The target is a RimI-like enzyme from Stappiaceae, a relative of the acetylase of ribosomal protein S18. Its site spans strands, helices and the loops beside them, and mixes hydrophobic side chains with exposed backbone and several arginines.

Target sequence: MARPRIGSNRSPMRTMQVRQTRGQGGMEFYLRRLAEADLAVYKALRLEALRDHPDAFGTSFEEAVGLPDTVFEQQLRSNLILGGGFEEERFDAFAGFVVPPEEKVRHKGIIWGVYARPEVRRAGLAKALIQTIIDAVQGGIEQIQLSVGAGNGPAERLYRSLGFEPYGLEKNALKTGGRYIDEILMVLHMRQD

The starting design is a helical minibinder of 63 residues: SAKERAKRFFERFFYGPEREKAIESAVKELMEKGLSEDEAWGAVFRFGIANREAFEAELKKRM

Modelled complex:
């Protein structure tokens, strides 16, 4: 984070406070965009996700651990990456969002990299991150797509609870460790006002 | 309005007084080229969503 100027009333990076409304009582989350200044925490969370859940992501840990920081900085520049946790400036989860560059598909967005540390799962943090992205881009794109491993029931249920519906199955979508993982292709069609 | 949606998006993800001024400058330029205020804000909103890196580069030119 850039150092604030003395005597200046400048807005810092905006932290969004989100309250869980059902099921989990009055649990509150603190969410904000991760930018280039957040490289260290982003890289740590991303590599942790890839190491601990190799079947969930298309990038392998072995590939990523050897990449220069400029690759992660480029991800922070080109994507909307939202981090979250139970305290301001403490990040235990993130989700990424990107729009493809080609004109014919620019009406679509892609959610990727959704990860929450085990100790914060089932608290609704990943759902809050994704819902915040959906709300923020409403009116600016027409659909959001993502993929989820076919055997990942909890993630599929999470996405369905946000309004995503399956539209296909990609057989052998990932090849890792001498085996294949099928992926369910899911879409959220945005409300058009 | 497109302005309200764009400002919420930018406040959350592209904040700071210098960025705010740069965004308003871009909107003003589009309006001078003939777009309505709603059209100009809508265009800047979609640009910021779709092409974040190019959008940041454009803002830096105005800062």
């Amino acid at each position: 984070m850039a150092r604030p100027r003395i005597g200046s009333n400048r807005s810092p990076m905006r932290t969004m406070q989100v309250r869980q409304t059902r099921g989990q009582g009055g649990m509150e989350f603190y969410l904000r965009r991760l930018a280039e200044a957040d490289l260290a925490v982003y890289k740590a969370l991303r590599l942790e996700a890839l190491r601990d859940h190799p079947d969930a992501f298309g990038t392998s840990f072995e590939e990523a651990v050897g990449l220069p920081d400029t690759v992660f900085e480029q991800q922070l520049r080109s994507n909307l990456i939202l981090g979250g946790g139970f305290e301001e400036e403490r990040f235990d989860a993130f989700a990424g969002f990107v729009v493809p560059p080609e004109e014919k598909v620019r009406h679509k967005g892609i959610i990727w990299g959704v990860y929450a540390r085990p100790e914060v799962r089932r608290a609704g943090l990943a759902k809050a991150l994704i819902q915040t992205i959906i709300d923020a881009v409403q009116g600016g794109i027409e659909q959001i797509q993502l993929s989820v491993g076919a055997g990942n029931g909890p993630a599929e249920r999470l996405y369905r609870s946000l309004g995503f519906e399956p539209y296909g199955l990609e057989k052998n979508a990932l090849k890792t460790g001498g085996r294949y993982i099928d992926e369910i292709l899911m879409v959220l069609h945005m409300r058009q006002d | 309005s497109a302005k309200e949606r764009a400002k919420r998006f930018f406040e959350r993800f592209f904040y700071g007084p210098e960025r705010e001024k740069a965004i308003e400058s871009a909107v003003k330029e589009l309006m001078e080229k003939g777009l309505s205020e709603d059209e100009a804000w809508g265009a800047v909103f979609r640009f910021g969503i779709a092409n974040r890196e190019a959008f940041e580069a454009e803002l830096k030119k105005r800062m």

All structures here, and every gain, loss or neutral effect, are computed rather than measured.

The first variant combines E11M and I49L and is predicted to bind worse than the start. Binder E11 originally forms a salt bridge with target R14, while I49, on helix 3, rests on target V137 and G140. The variant cannot be placed reliably, so either the lost charge or the reshaped side chain could be responsible.

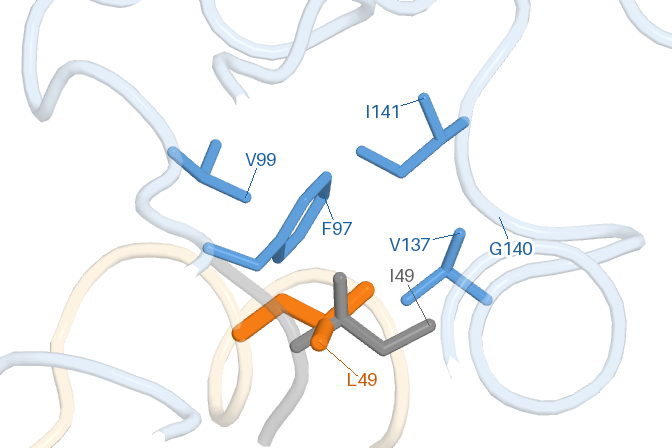
I49L near target F97, V99, V137, G140 and I141, with the old side chain gray, the new one orange and target residues blue. Throughout, dashed lines are the polar contacts of just the one model drawn; the text follows the consensus of the predictions, so the two can differ.

A50S, on helix 3, is computed to be unfavorable. The alanine lies against target V99 and R106, where a hydroxyl may be poorly accommodated, although there is no dependable pose to confirm this.

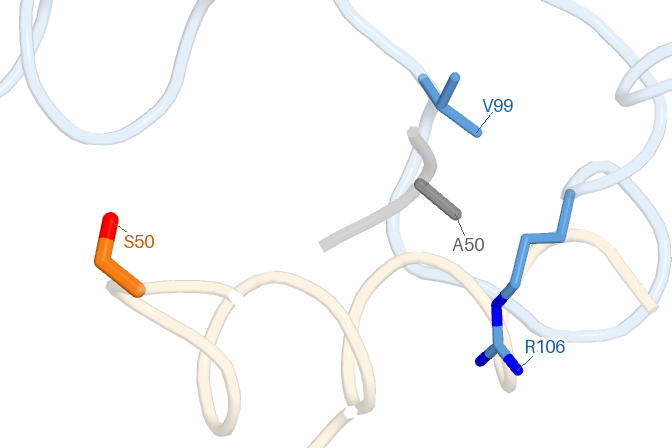
A50S laid onto the earlier pose, beside target V99 and R106.

Pairing I49R with R52L gives a predicted loss. The substitutions put a charge at the nonpolar contact with target V137 and remove an arginine that hydrogen bonds to the backbone of target R77 and N79. The binder's placement becomes uncertain, and the two effects cannot be separated.

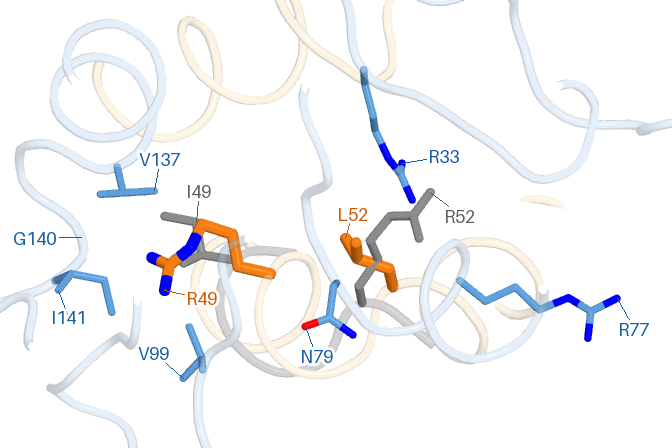
I49R and R52L with target R33, R77, N79, V137 and G140.

A50M is predicted to bind worse, so the start remains the running best. Again no trustworthy pose emerges. Since both a small polar residue and a long nonpolar one fare worse than alanine, space beside target V99 and R106 may be limited.

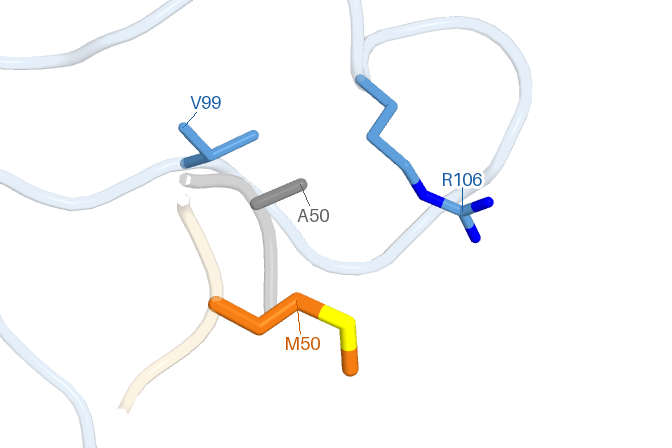
A50M laid onto the earlier pose, beside target V99 and R106.

R52P with E53A, both on helix 4, brings a predicted gain and becomes the running best. Binder R52, despite its hydrogen bonds, sits close to the like charge of target R33, whereas proline simply packs against target N79. Binder E53 gives up a hydrogen bond to target Q74 and a salt bridge with R77, but the alanine lies against R77 and makes a backbone-to-backbone hydrogen bond with it. Less repulsion and a closer backbone approach plausibly outweigh the lost polar contacts, though the credit belongs to the pair.

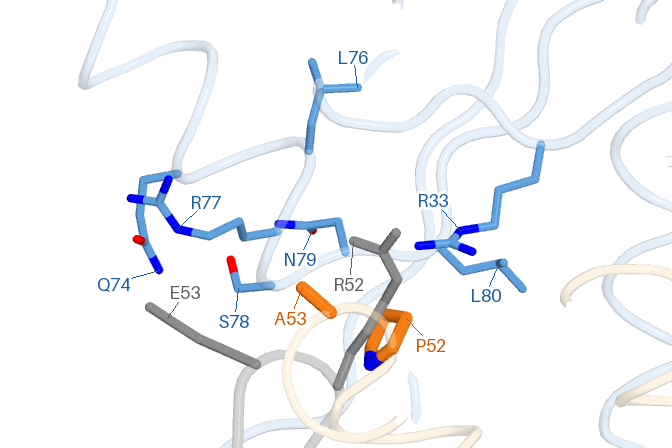
R52P and E53A with target R33, Q74, R77 and N79.

On this background, P52K is computed to be unfavorable. The proline's packing against target N79 gives way to glancing contacts with R33, R77 and N79, and binder F14 loses its contact with target R33. Lysine also returns a positive charge to an arginine-rich patch, which fits the repulsion argument.

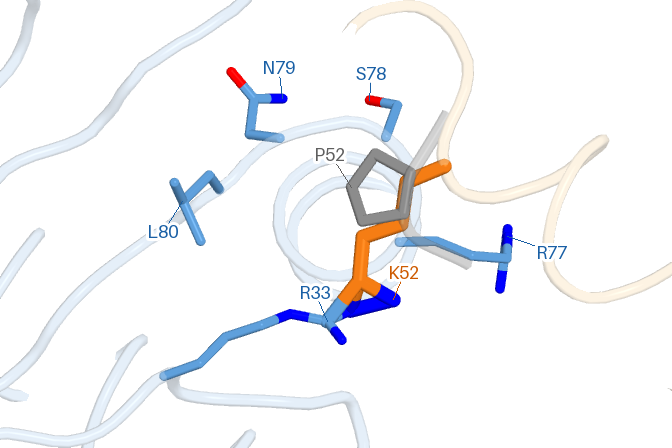
P52K among target R33, R77, S78, N79 and L80.

Y15P, in the loop after helix 1, produces a large predicted gain and is carried forward. The tyrosine leans on target R14, while the proline has no persistent target contact in this variant, so the benefit looks indirect. The binder shifts, bringing its F9 onto target V137 and its R12 onto target L82, with a hydrogen bond to the backbone of target L31. Proline may restrict the loop to a shape that seats helix 1 better. The gain comes even though binder F13 leaves target M16 and binder E56 loses its salt bridge with target R33.

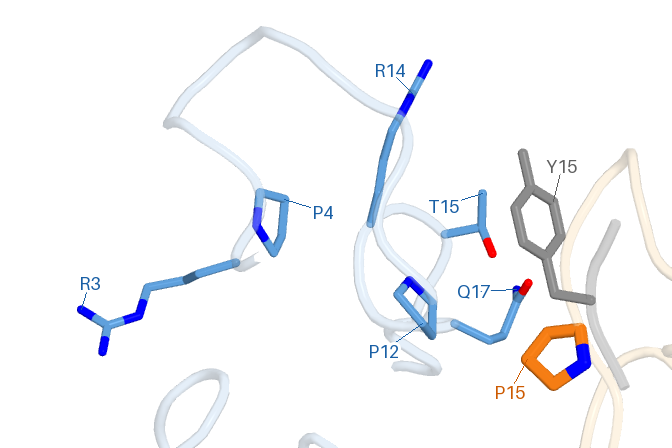
Y15P with target P12, R14, T15 and Q17.

R5P is predicted to bind worse than the new running best. Binder R5 only grazes target A136, Q138 and G139, and the proline is similarly peripheral. Elsewhere, however, binder R12 loses its contacts with target L31 and L82. A proline within helix 1 removes a backbone hydrogen bond donor and may disturb how that helix lies.

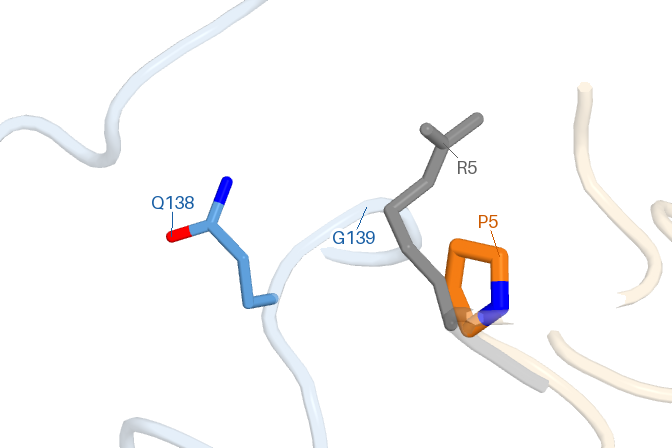
R5P beside target Q138 and G139.

I49R together with E56A gives a large predicted loss. In the running best, binder I49 sits against target F97, V137 and G140, while E56 hardly reaches target R33. No reliable pose results. Forcing a charge into the hydrophobic patch is the likelier cause, consistent with the earlier I49R variant, but neither tests it alone.

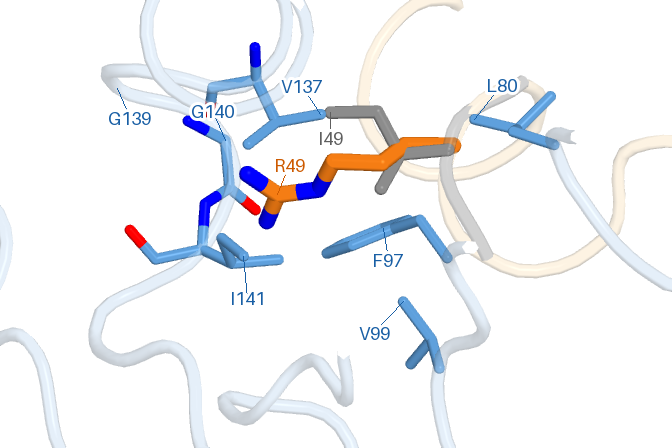
I49R laid onto the earlier pose, among target F97, V99, V137, G140 and I141.

The combination of F9L and F45L is computed to be strongly unfavorable. Binder F9 covers target L80, A136 and V137, and binder F45 covers target V137, G139 and G140. In the shifted pose, L9 reaches only target D135 and A136, and L45 only A136. Leucine keeps the hydrophobic character but apparently cannot span the same surface, so at least one ring seems to matter.

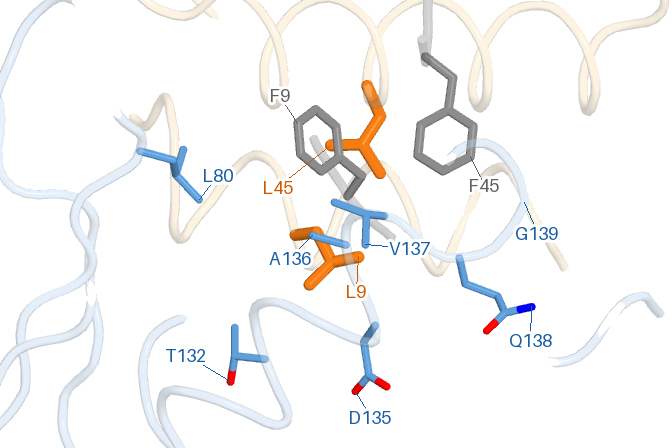
F9L and F45L with target L80, D135, A136, V137 and G139.

R5W with R12L, both on helix 1, is predicted to bind better and becomes the running best. Tryptophan turns a marginal contact into packing on target G139 and G140, whose lack of side chains lets a flat ring approach the backbone. Leucine gives up the arginine's hydrogen bond to target L31, keeps L82 and T132, and adds A136. As the pose adjusts, binder I49 gains target V99 and I141, while binder F9 and F13 lose some packing. Better nonpolar coverage is a reasonable explanation, though neither substitution is isolated.

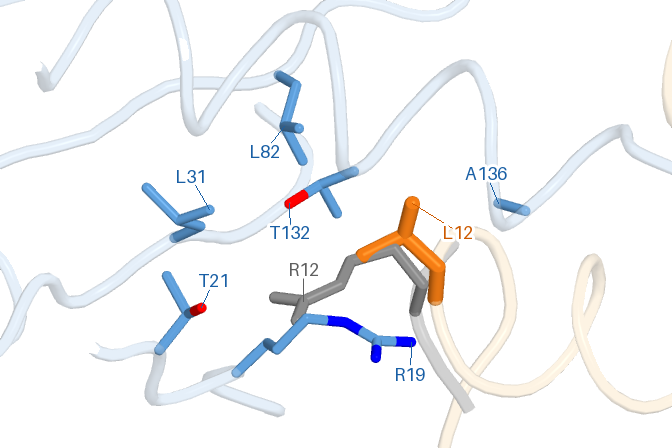
R12L with target L31, L82, T132 and A136.

W5N plus E56Y leaves predicted binding essentially unchanged, and neither is kept. The asparagine merely brushes the target loop, and the tyrosine finds no steady partner in place of the E56 salt bridge to target R33, which is present again in the running best. Binder F9 and F13 recover packing, which may compensate.

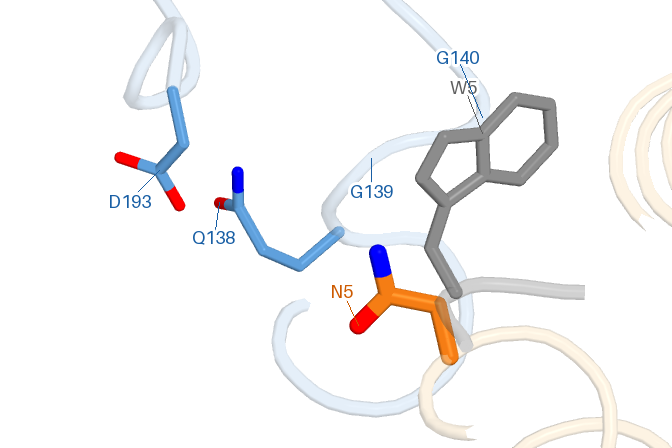
W5N near target Q138, G139 and G140.

F45W is computed to be neutral, so phenylalanine stays. The larger ring keeps target G140 and adds I141, but binder R46 loses its hydrogen bond to the G140 backbone. These changes may roughly cancel.

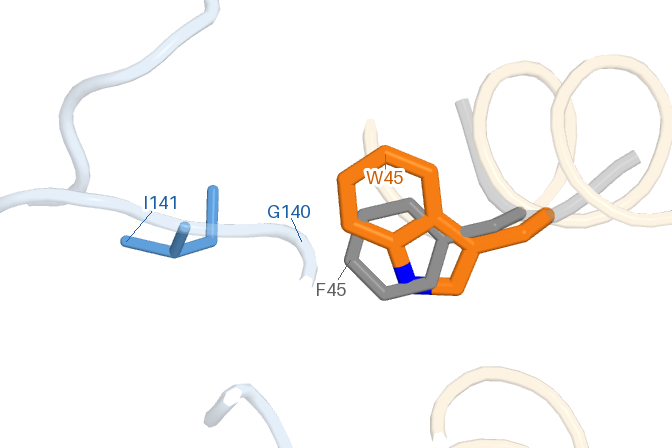
F45W beside target G140 and I141.

With F45H and P52W, the design is predicted to bind much worse. Histidine retains target G140, adds V137 and hydrogen bonds to the A136 backbone. Where the proline touches target S78 and L80, tryptophan spreads over R33 and L76 through L80. These richer local contacts do not explain the loss. The cost may lie in the accompanying shift, which takes binder W5 off target G140, L12 off target A136 and F14 off target R33.

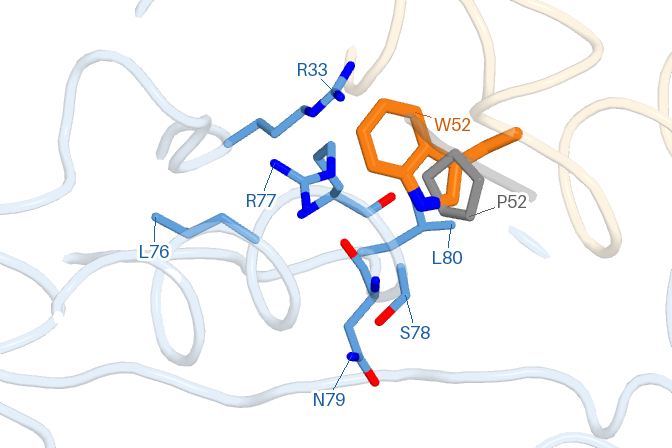
P52W with target R33 and L76 through L80.

F13A with F14L, at the end of helix 1 and just beyond it, gives a large predicted loss. Both rings pack against target R33 and L80. The alanine keeps only the backbone hydrogen bond to R33, and the leucine scarcely meets that residue. Binder F9 and P52 also lose target L80, suggesting that one or both rings support a wider cluster.

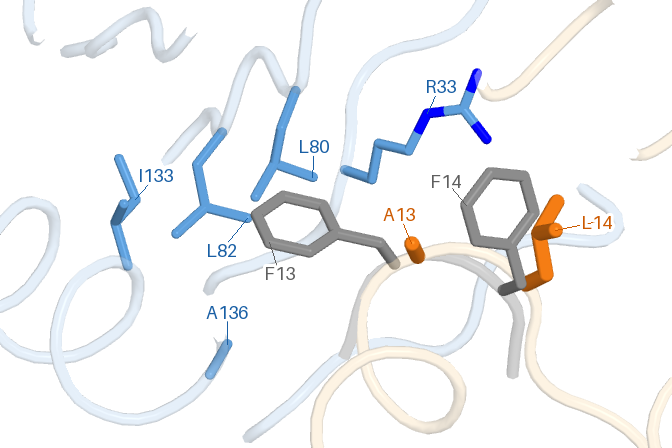
F13A and F14L with target R33, L80, L82, I133 and A136.

The best design overall carries R5W, R12L, Y15P, R52P and E53A, and is predicted to bind much better than the start: SAKEWAKRFFELFFPGPEREKAIESAVKELMEKGLSEDEAWGAVFRFGIANPAAFEAELKKRM

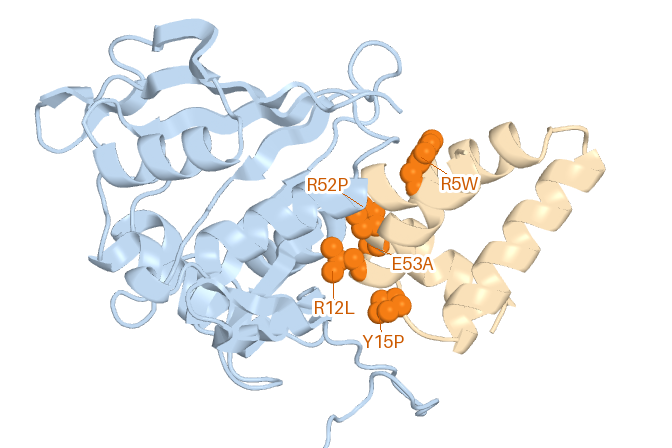
The final complex, with the target pale blue, the binder pale orange and side chains that differ from the start as orange spheres.

Against this target, the predictions favor a largely nonpolar face supported by hydrogen bonds to the target's backbone. Aromatic residues at binder positions 9, 13 and 14 gather around target L80, with the latter two also covering R33. Isoleucine at 49 fits against target F97, V99, V137 and I141, and either phenylalanine or tryptophan at 45 covers target G140. Tryptophan at 5 and leucine at 12 are favored together, although the tryptophan and the E56 salt bridge can be jointly replaced at little predicted cost.

The predictions also favor compact residues around this core: proline at binder loop position 15, alanine at 50, and proline with alanine at 52 and 53. They argue against positive charge at 49 or 52, anything larger than alanine at 50, proline at 5, smaller replacements for the aromatic pairs, and tryptophan at 52 combined with histidine at 45.